# Mutating a minibinder against the arsenical resistance operon repressor

The target is the bacterial arsenical resistance operon repressor.

Target sequence: MTPEDAEAAARVFRALGDPHRVRIVNLLANAPGPVCVCDLTPELGLSQPTVSFHLKKLVEAGLLRRERRGIWSYYWVDREALARLATIVGEGWDG

Starting binder sequence: MSLNSAFEAVKRYRETGDEDNLYEAFAIYDEVADQDFSEEEKKEEKELIKELAKVFLKFFSSN

In silico complex, binder last:
């Protein structure tokens, strides 16, 4: 595990220290495609500004990607982030 | 709180399947990661990161 991989993973797991953010990631991971903040908000029982704040933290941590489509933003789990974590789990000496 | 407390929460999650323990493991890690870790603790942190990655990928995979 390279120092860069360890630092990237640490940022992800620190962002998951809030249970609302874990719930958000779980919802996005089970979705068939990008999800609008407007559709996430009713699922979470939080205000939209609160949901948007959590989504921002997850994007900044490198776990989610975001795309604006008109006035709404759409989010999904970044496959590159998942691949990096999978490499960490599978690494021994192969680095 | 300590890195060991986060390892214990991961263990409880694996034993019970209760996702509250997974949330706790992440919360503990976030709390303790603000500390200045010794070189030995940095090694322990790397091991915890591997364990967190394992349970994260299992929990969030489509089943």
């Amino acid at each position: 595990m390279t120092p860069e991989d360890a630092e990237a993973a640490a940022r992800v797991f620190r962002a998951l220290g809030d249970p609302h953010r874990v719930r958000i990631v779980n919802l996005l991971a089970n979705a068939p495609g990008p999800v609008c903040v407007c559709d996430l908000t009713p699922e979470l029982g939080l205000s939209q500004p609160t949901v948007s704040f959590h989504l921002k933290k997850l994007v900044e941590a490198g776990l989610l990607r975001r795309e604006r489509r008109g006035i709404w933003s759409y989010y999904w789990v970044d496959r590159e982030a998942l691949a990096r974590l999978a490499t960490i789990v599978g690494e021994g000496w192969d680095g | 709180m300590s890195l060991n407390s986060a390892f214990e929460a991961v263990k409880r999650y694996r034993e019970t399947g209760d996702e509250d323990n997974l949330y706790e493991a992440f919360a503990i890690y976030d709390e303790v990661a603000d500390q200045d870790f010794s070189e030995e603790e940095k090694k322990e942190e790397k091991e915890l990161i591997k364990e967190l990655a394992k349970v994260f990928l299992k929990f969030f995979s489509s089943n």

Every structure and outcome here is computed by a prediction model, not measured, and real binding may differ.

## 1. p.Tyr23Phe/p.Tyr29Phe/p.Phe37Tyr/p.Leu52Met

Suppose these mutations are present. Do we get a poorer binder? Yes, the prediction is a poorer one. Binder positions 23, 29 and 52 keep their partners and loop position 37 stays unengaged, but binder Ile49 loses target Ala10. The two missing tyrosine hydroxyls might matter, though this mutant cannot single them out. The starting design remains the running best.

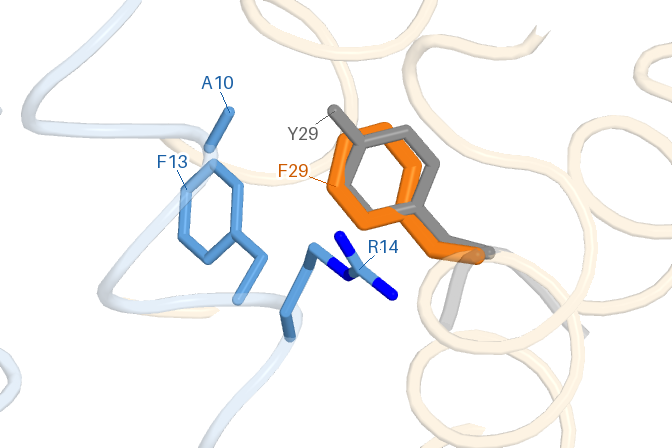
Binder p.Tyr29Phe, with the old side chain gray and the new one orange, beside target Ala10, Phe13 and Arg14 in blue. Only one of the repeated predictions is pictured each time, with dashes for its possible hydrogen bonds; some don't hold up in repeat predictions, and the text doesn't count them.

## 2. p.Phe26Arg/p.Lys46Phe/p.Ala53Lys/p.Phe60Met

If we introduce this set, what happens to binding? Predicted binding falls sharply, and the binder has no reliable placement. In the running best, binder Phe26 and Ala53 both rest on target Phe13. Putting charges against that ring is probably costly, although binder positions 46 and 60 also touch the target and may contribute.

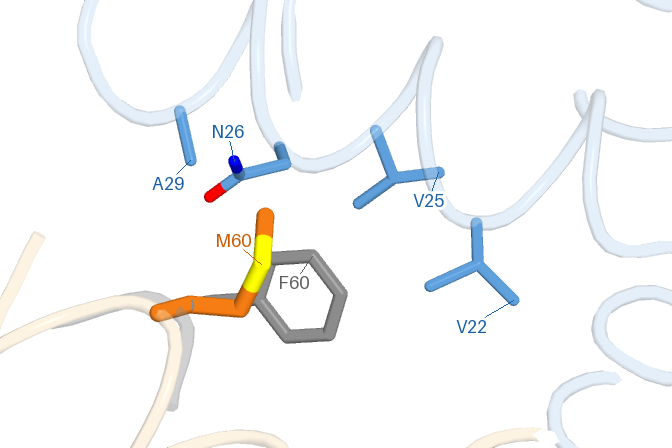
Binder p.Phe60Met, laid onto the earlier design's pose, with target Val22, Val25, Asn26 and Ala29.

## 3. p.Ala27Asn/p.Tyr29Val/p.Asp34Trp/p.Leu57Phe

How is binding affected here? Very negatively, in the prediction, which leaves the docking uncertain. Tryptophan cannot reproduce the salt bridge from binder Asp34 to target Arg14, and valine is probably too short to cover target Ala10, Phe13 and Arg14 as binder Tyr29 does.

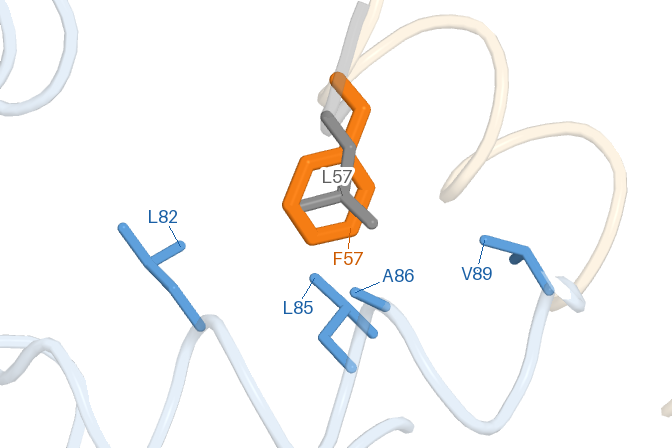
Binder p.Leu57Phe with target Leu82, Leu85, Ala86 and Val89.

## 4. p.Asp34Gln/p.Ile49Trp/p.Lys50Tyr/p.Phe56Trp

Suppose we make these changes. Is the binder poorer? Yes, it is predicted to be far poorer, with no dependable binding mode. Binder Phe56 sits among target Phe13, Leu16, Val25, Leu63, Leu82 and Leu85, where tryptophan may not fit. The extra bulk at binder positions 49 and 50 and the lost charge at 34 are also suspects.

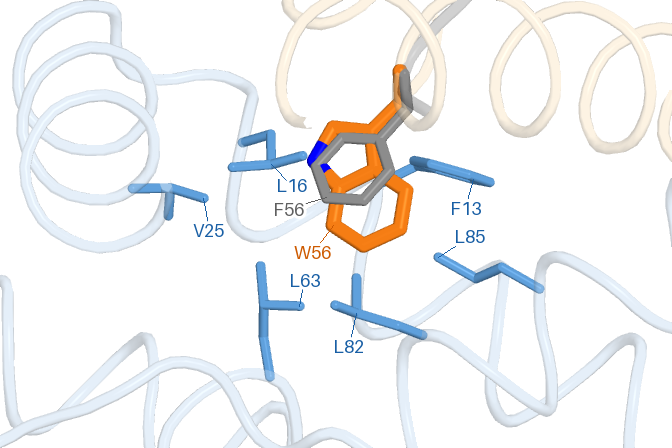
Binder p.Phe56Trp, overlaid on the earlier design's pose, with target Phe13, Leu16, Val25, Leu63, Leu82 and Leu85.

## 5. p.Asp34Glu/p.Lys50Arg/p.Leu52Met/p.Lys54Ser

What happens to binding when these go in? Predicted binding increases. Where binder Lys50 touches only target Met1, Arg50 also reaches target Ile88 and Gly92 and hydrogen-bonds to the Ile88 backbone. Binder Glu34 preserves the salt bridge to target Arg14, Met52 stays on target Phe13, and Ser54 stays on target Val89.

Elsewhere, the binder's second helix adds contacts with target Gly17, Pro19 and Val22, while binder Phe56 loses target Leu82. Arginine's reach and hydrogen-bond donors offer a plausible explanation, but the mutations arrive together. We carry all four forward as the running best.

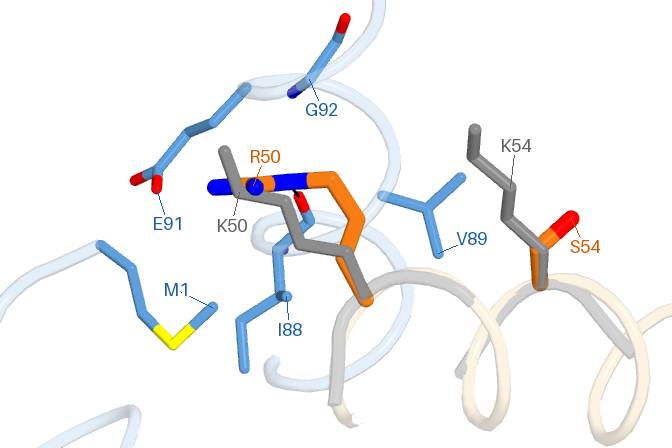
Binder p.Lys50Arg/p.Lys54Ser with target Met1, Ile88, Val89, Glu91 and Gly92.

## 6. p.Ser61Arg

How does this mutation affect binding? It doesn't, really, according to the prediction. Neither serine nor arginine makes lasting contact from this end of the binder's third helix, so the new charge presumably has no partner. We keep Ser61.

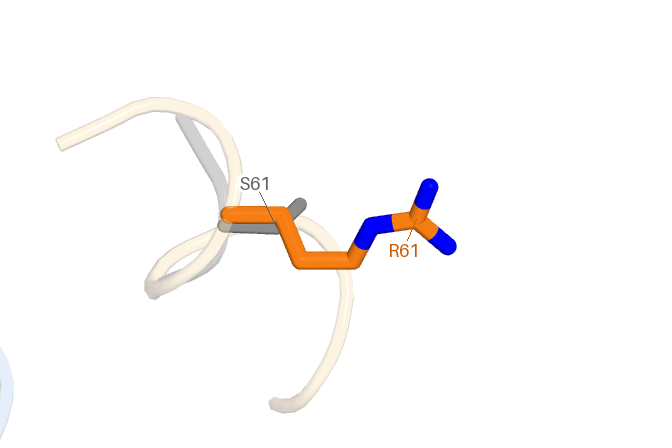
Binder p.Ser61Arg, with no target residue near enough to draw.

## 7. p.Phe7Leu/p.Tyr23Phe/p.Asp36Pro/p.Met52Gln

Suppose the running best carries these. Does it become a poorer binder? Yes, as modelled, it does. Binder position 23 keeps target Val22 but loses Pro19, and polar Gln52 now lies against target Phe13. The salt bridge from binder Glu34 to target Arg14 also disappears. Binder positions 7 and 36 make no stable contact, so any effect of theirs is probably indirect.

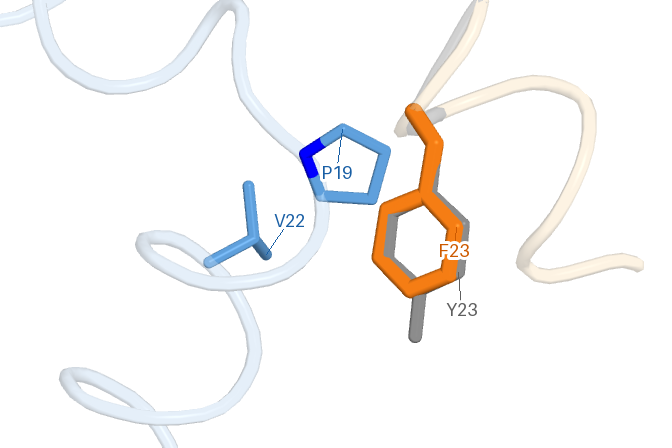
Binder p.Tyr23Phe with target Pro19 and Val22.

## 8. p.Ala33Lys/p.Glu34Lys/p.Glu45Gln/p.Ile49Glu

If we bring in this group, what becomes of binding? Predicted binding drops steeply, and no trustworthy complex emerges. Binder Ala33 and Glu34 both meet target Arg14, which two lysines would likely repel. Glutamate also puts a charge where binder Ile49 lies against the target's nonpolar Met1 and Ala10.

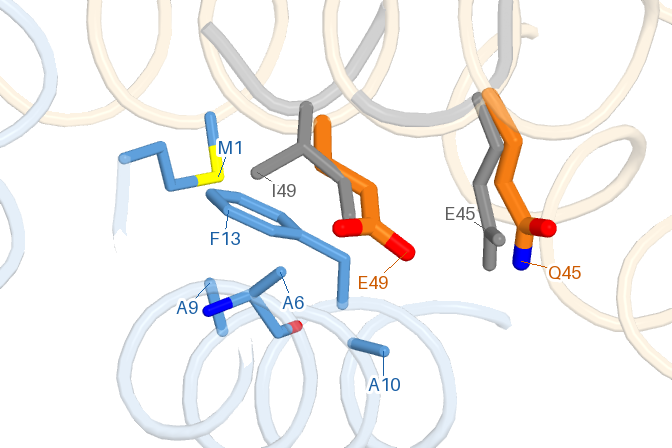
Binder p.Ile49Glu/p.Glu45Gln, laid onto the earlier design's pose, with target Met1, Ala6, Ala9, Ala10 and Phe13.

## 9. p.Ala53Leu

How is binding affected by this leucine? Negatively, by a large predicted margin. It keeps alanine's contacts with target Phe13 and Leu85 and adds Ile88 and Val89. Yet binder Arg50 loses its packing against target Ile88, binder Ser54 loses target Val89, and binder Ile49 loses target Ala10. The larger side chain seems to wedge its neighbours away, so extra contacts at one residue need not help the whole interface.

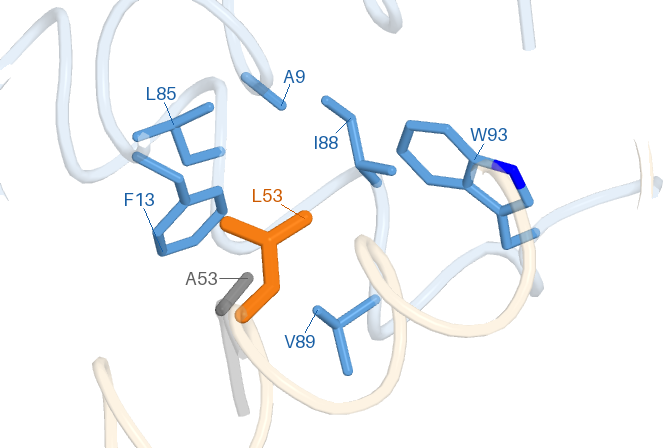
Binder p.Ala53Leu with target Phe13, Leu85, Ile88 and Val89.

## 10. p.Met52Gln

Suppose this is the only mutation. Is the binder poorer? Yes, it is expected to be much poorer. Glutamine still touches target Phe13, while binder Ile49 loses target Met1. A polar amide probably suits that ring less well than methionine does. Mutant 7 includes the same mutation yet suffers less, which the contacts do not explain.

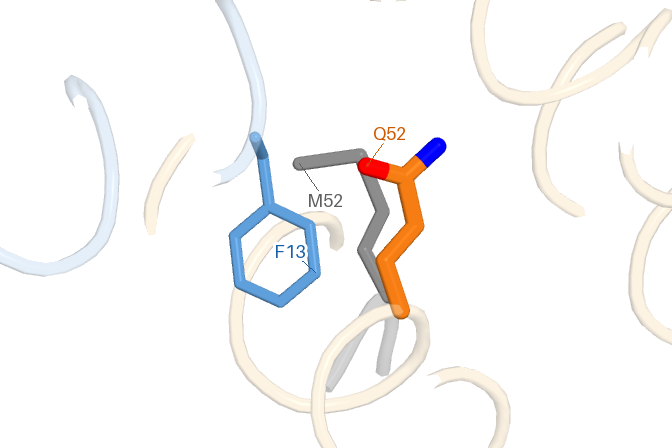
Binder p.Met52Gln with target Phe13.

## 11. p.Tyr29Leu/p.Met52Leu/p.Leu57Phe/p.Phe59Met

What happens to binding with these exchanges? Computed binding decreases greatly, and the binder's position becomes uncertain. In the running best, binder Tyr29 and Met52 meet target Phe13, Leu57 meets target Leu85 and Ala86, and Phe59 meets target Asn26. Every replacement is hydrophobic, suggesting that shape matters as well, though we cannot say at which position.

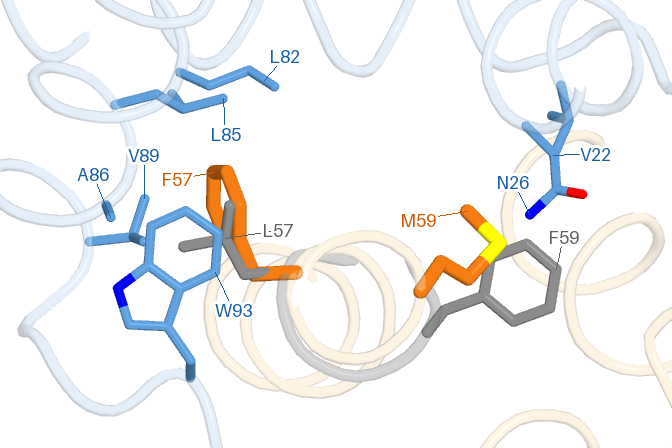
Binder p.Leu57Phe/p.Phe59Met with target Val22, Asn26, Leu82, Leu85 and Ala86.

## 12. p.Tyr29Phe

How is binding affected by removing one hydroxyl? Negatively, the model predicts. The ring still covers target Ala10, Phe13 and Arg14, but contacts shift elsewhere. Binder Phe26, Asp30 and Lys46 lose target Val22, Gly17 and Met1 respectively, while binder Ile49 and Phe56 gain target Ala6 and Leu82. The hydroxyl may help seat the second helix, though its own contacts do not show how.

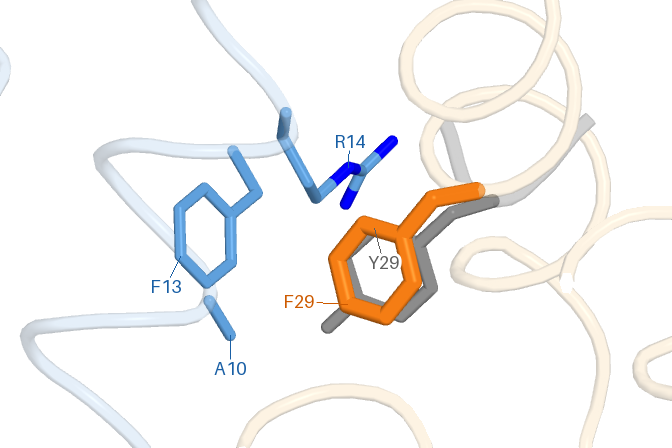
Binder p.Tyr29Phe with target Ala10, Phe13 and Arg14.

## 13. p.Tyr23Phe/p.Ala27Thr/p.Ser54Leu/p.Phe59Leu

Suppose these are in place. Do we have a poorer binder? Yes, a poorer one is predicted. Binder positions 23, 27 and 54 keep their partners, but Leu59 only grazes target Asn26 and Ala29, whereas Phe59 rests against Asn26. Binder Phe60 shifts from target Val25 and Asn26 to Val77 and Leu82. This rearrangement at the end of the third helix may account for the loss.

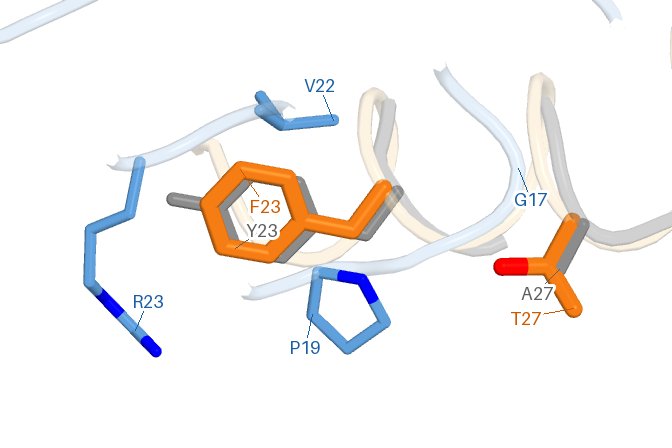
Binder p.Tyr23Phe/p.Ala27Thr with target Gly17, Pro19, Val22 and Arg23.

## 14. p.Arg50Gly

If we introduce glycine here, what happens to binding? Predicted binding decreases. Arginine's contacts with target Met1, Ile88 and Gly92 vanish, including the hydrogen bond, and glycine merely brushes target Val89. This supports a role for binder Arg50, although glycine may also destabilize the helix.

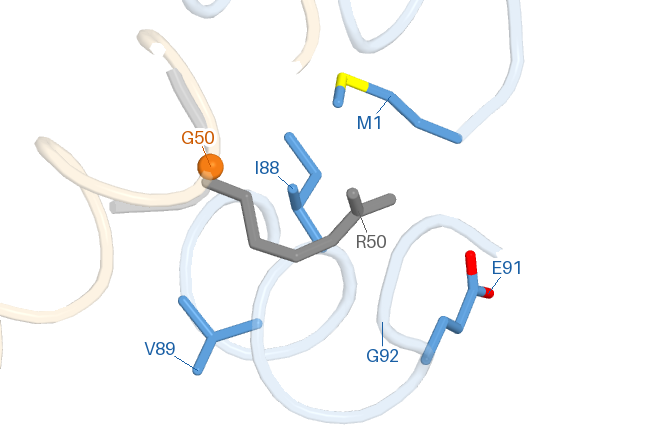
Binder p.Arg50Gly with target Met1, Ile88, Val89, Glu91 and Gly92.

## 15. p.Met52Leu

How is binding affected by restoring the original leucine? Hardly at all, as modelled. Both nonpolar side chains lie against target Phe13, so methionine is unlikely to explain the gain in mutant 5. The running best keeps Met52.

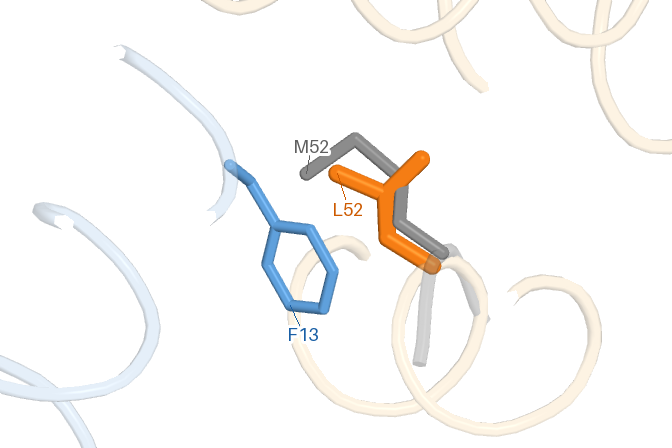
Binder p.Met52Leu with target Phe13.

## 16. p.Met52Asn

Suppose asparagine takes that place. Is the binder poorer? Yes, far poorer in the prediction, which finds no convincing placement. Asparagine is close to leucine in size but polar, like glutamine. Together these mutants suggest that target Phe13 needs a nonpolar partner at binder position 52.

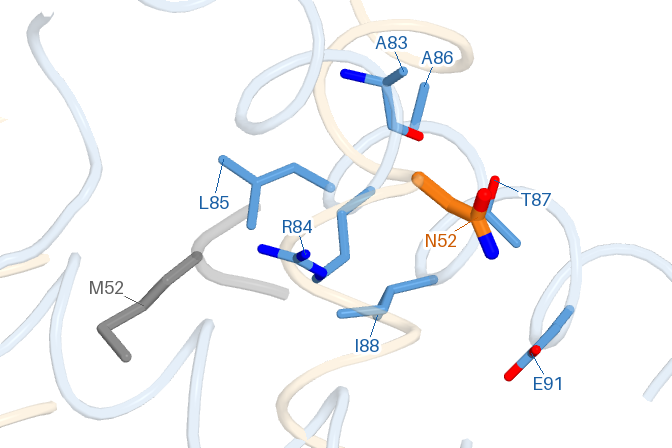
Binder p.Met52Asn, overlaid on the earlier design's pose, with target Ala83 through Ile88 and Glu91.

## 17. p.Tyr29Leu/p.Glu45Gln/p.Lys46Pro/p.Ser54Thr

What happens to binding if we add this set? It is predicted to decrease severely, leaving the complex poorly defined. Proline replaces binder Lys46, which touches target Met1 and Ala6, and may distort the third helix. Losing the binder's Tyr29 ring beside target Phe13 and Arg14 is another plausible cause.

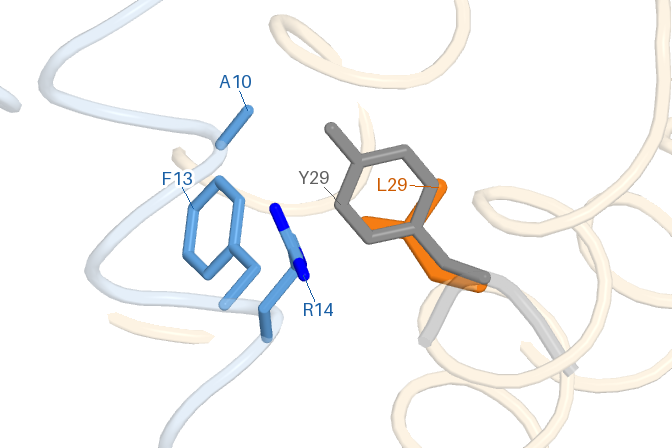
Binder p.Tyr29Leu with target Ala10, Phe13 and Arg14.

## 18. p.Phe60Leu

How is binding affected by exchanging this ring for leucine? Positively, according to the prediction. Binder Leu60 retains target Val25, Asn26 and Ala29, adds Leu82, and forms a backbone hydrogen bond with target Asn30. Binder Tyr23, Leu57 and Phe59 gain target Arg23, Leu82 and Val22 respectively. The smaller, branched side chain probably lets the helix end settle closer. This mutant becomes the running best.

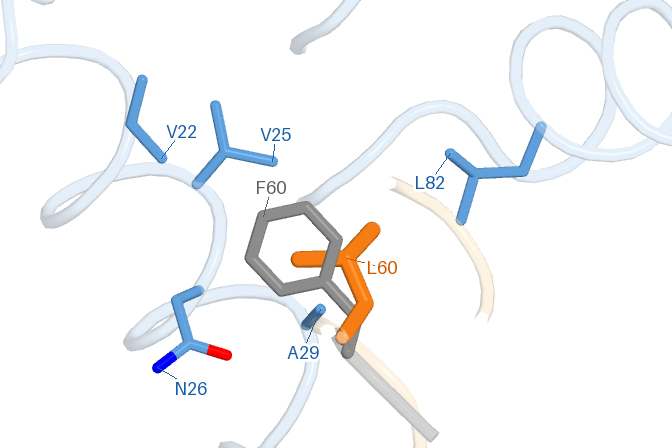
Binder p.Phe60Leu with target Val22, Val25, Asn26, Ala29 and Leu82.

## What does this target want from a binder?

The best design overall carries p.Asp34Glu/p.Lys50Arg/p.Leu52Met/p.Lys54Ser/p.Phe60Leu. It is predicted to bind far better than the start, with a confidently modelled interface.

Final binder sequence: MSLNSAFEAVKRYRETGDEDNLYEAFAIYDEVAEQDFSEEEKKEEKELIREMASVFLKFLSSN

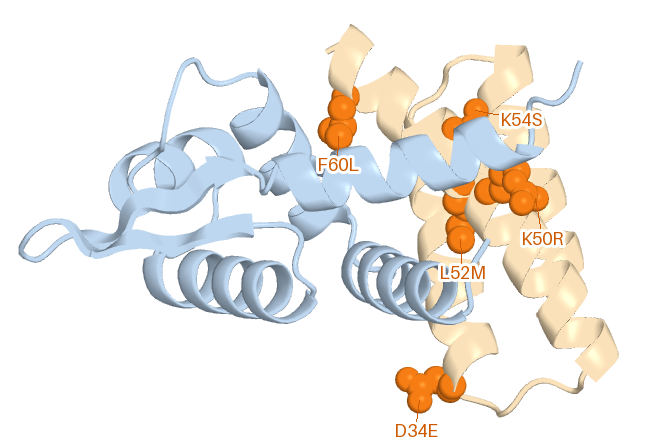
The final complex, with the target pale blue, the binder pale orange, and side chains that differ from the start as orange spheres.

The predictions favor a hydrophobic cluster around target Phe13, built from binder Phe26, Tyr29, Ile49, Met52, Ala53 and Phe56. Single mutations support tyrosine over phenylalanine at 29, methionine or leucine at 52, and a small residue at 53. Beyond that cluster, they favor a long hydrogen-bond donor, arginine, at binder position 50 to reach the target's Ile88 backbone, and leucine over phenylalanine at 60. Acidic binder residues at 30 and 34 pair with target Arg14, though neither is tested alone.

The clearest things to avoid in the binder, by these predictions, are polar amides at 52, bulk at 53 and glycine at 50. Combined mutants also caution, less certainly, against charges facing target Phe13, positive residues beside target Arg14, and proline or larger rings within the binder's third helix.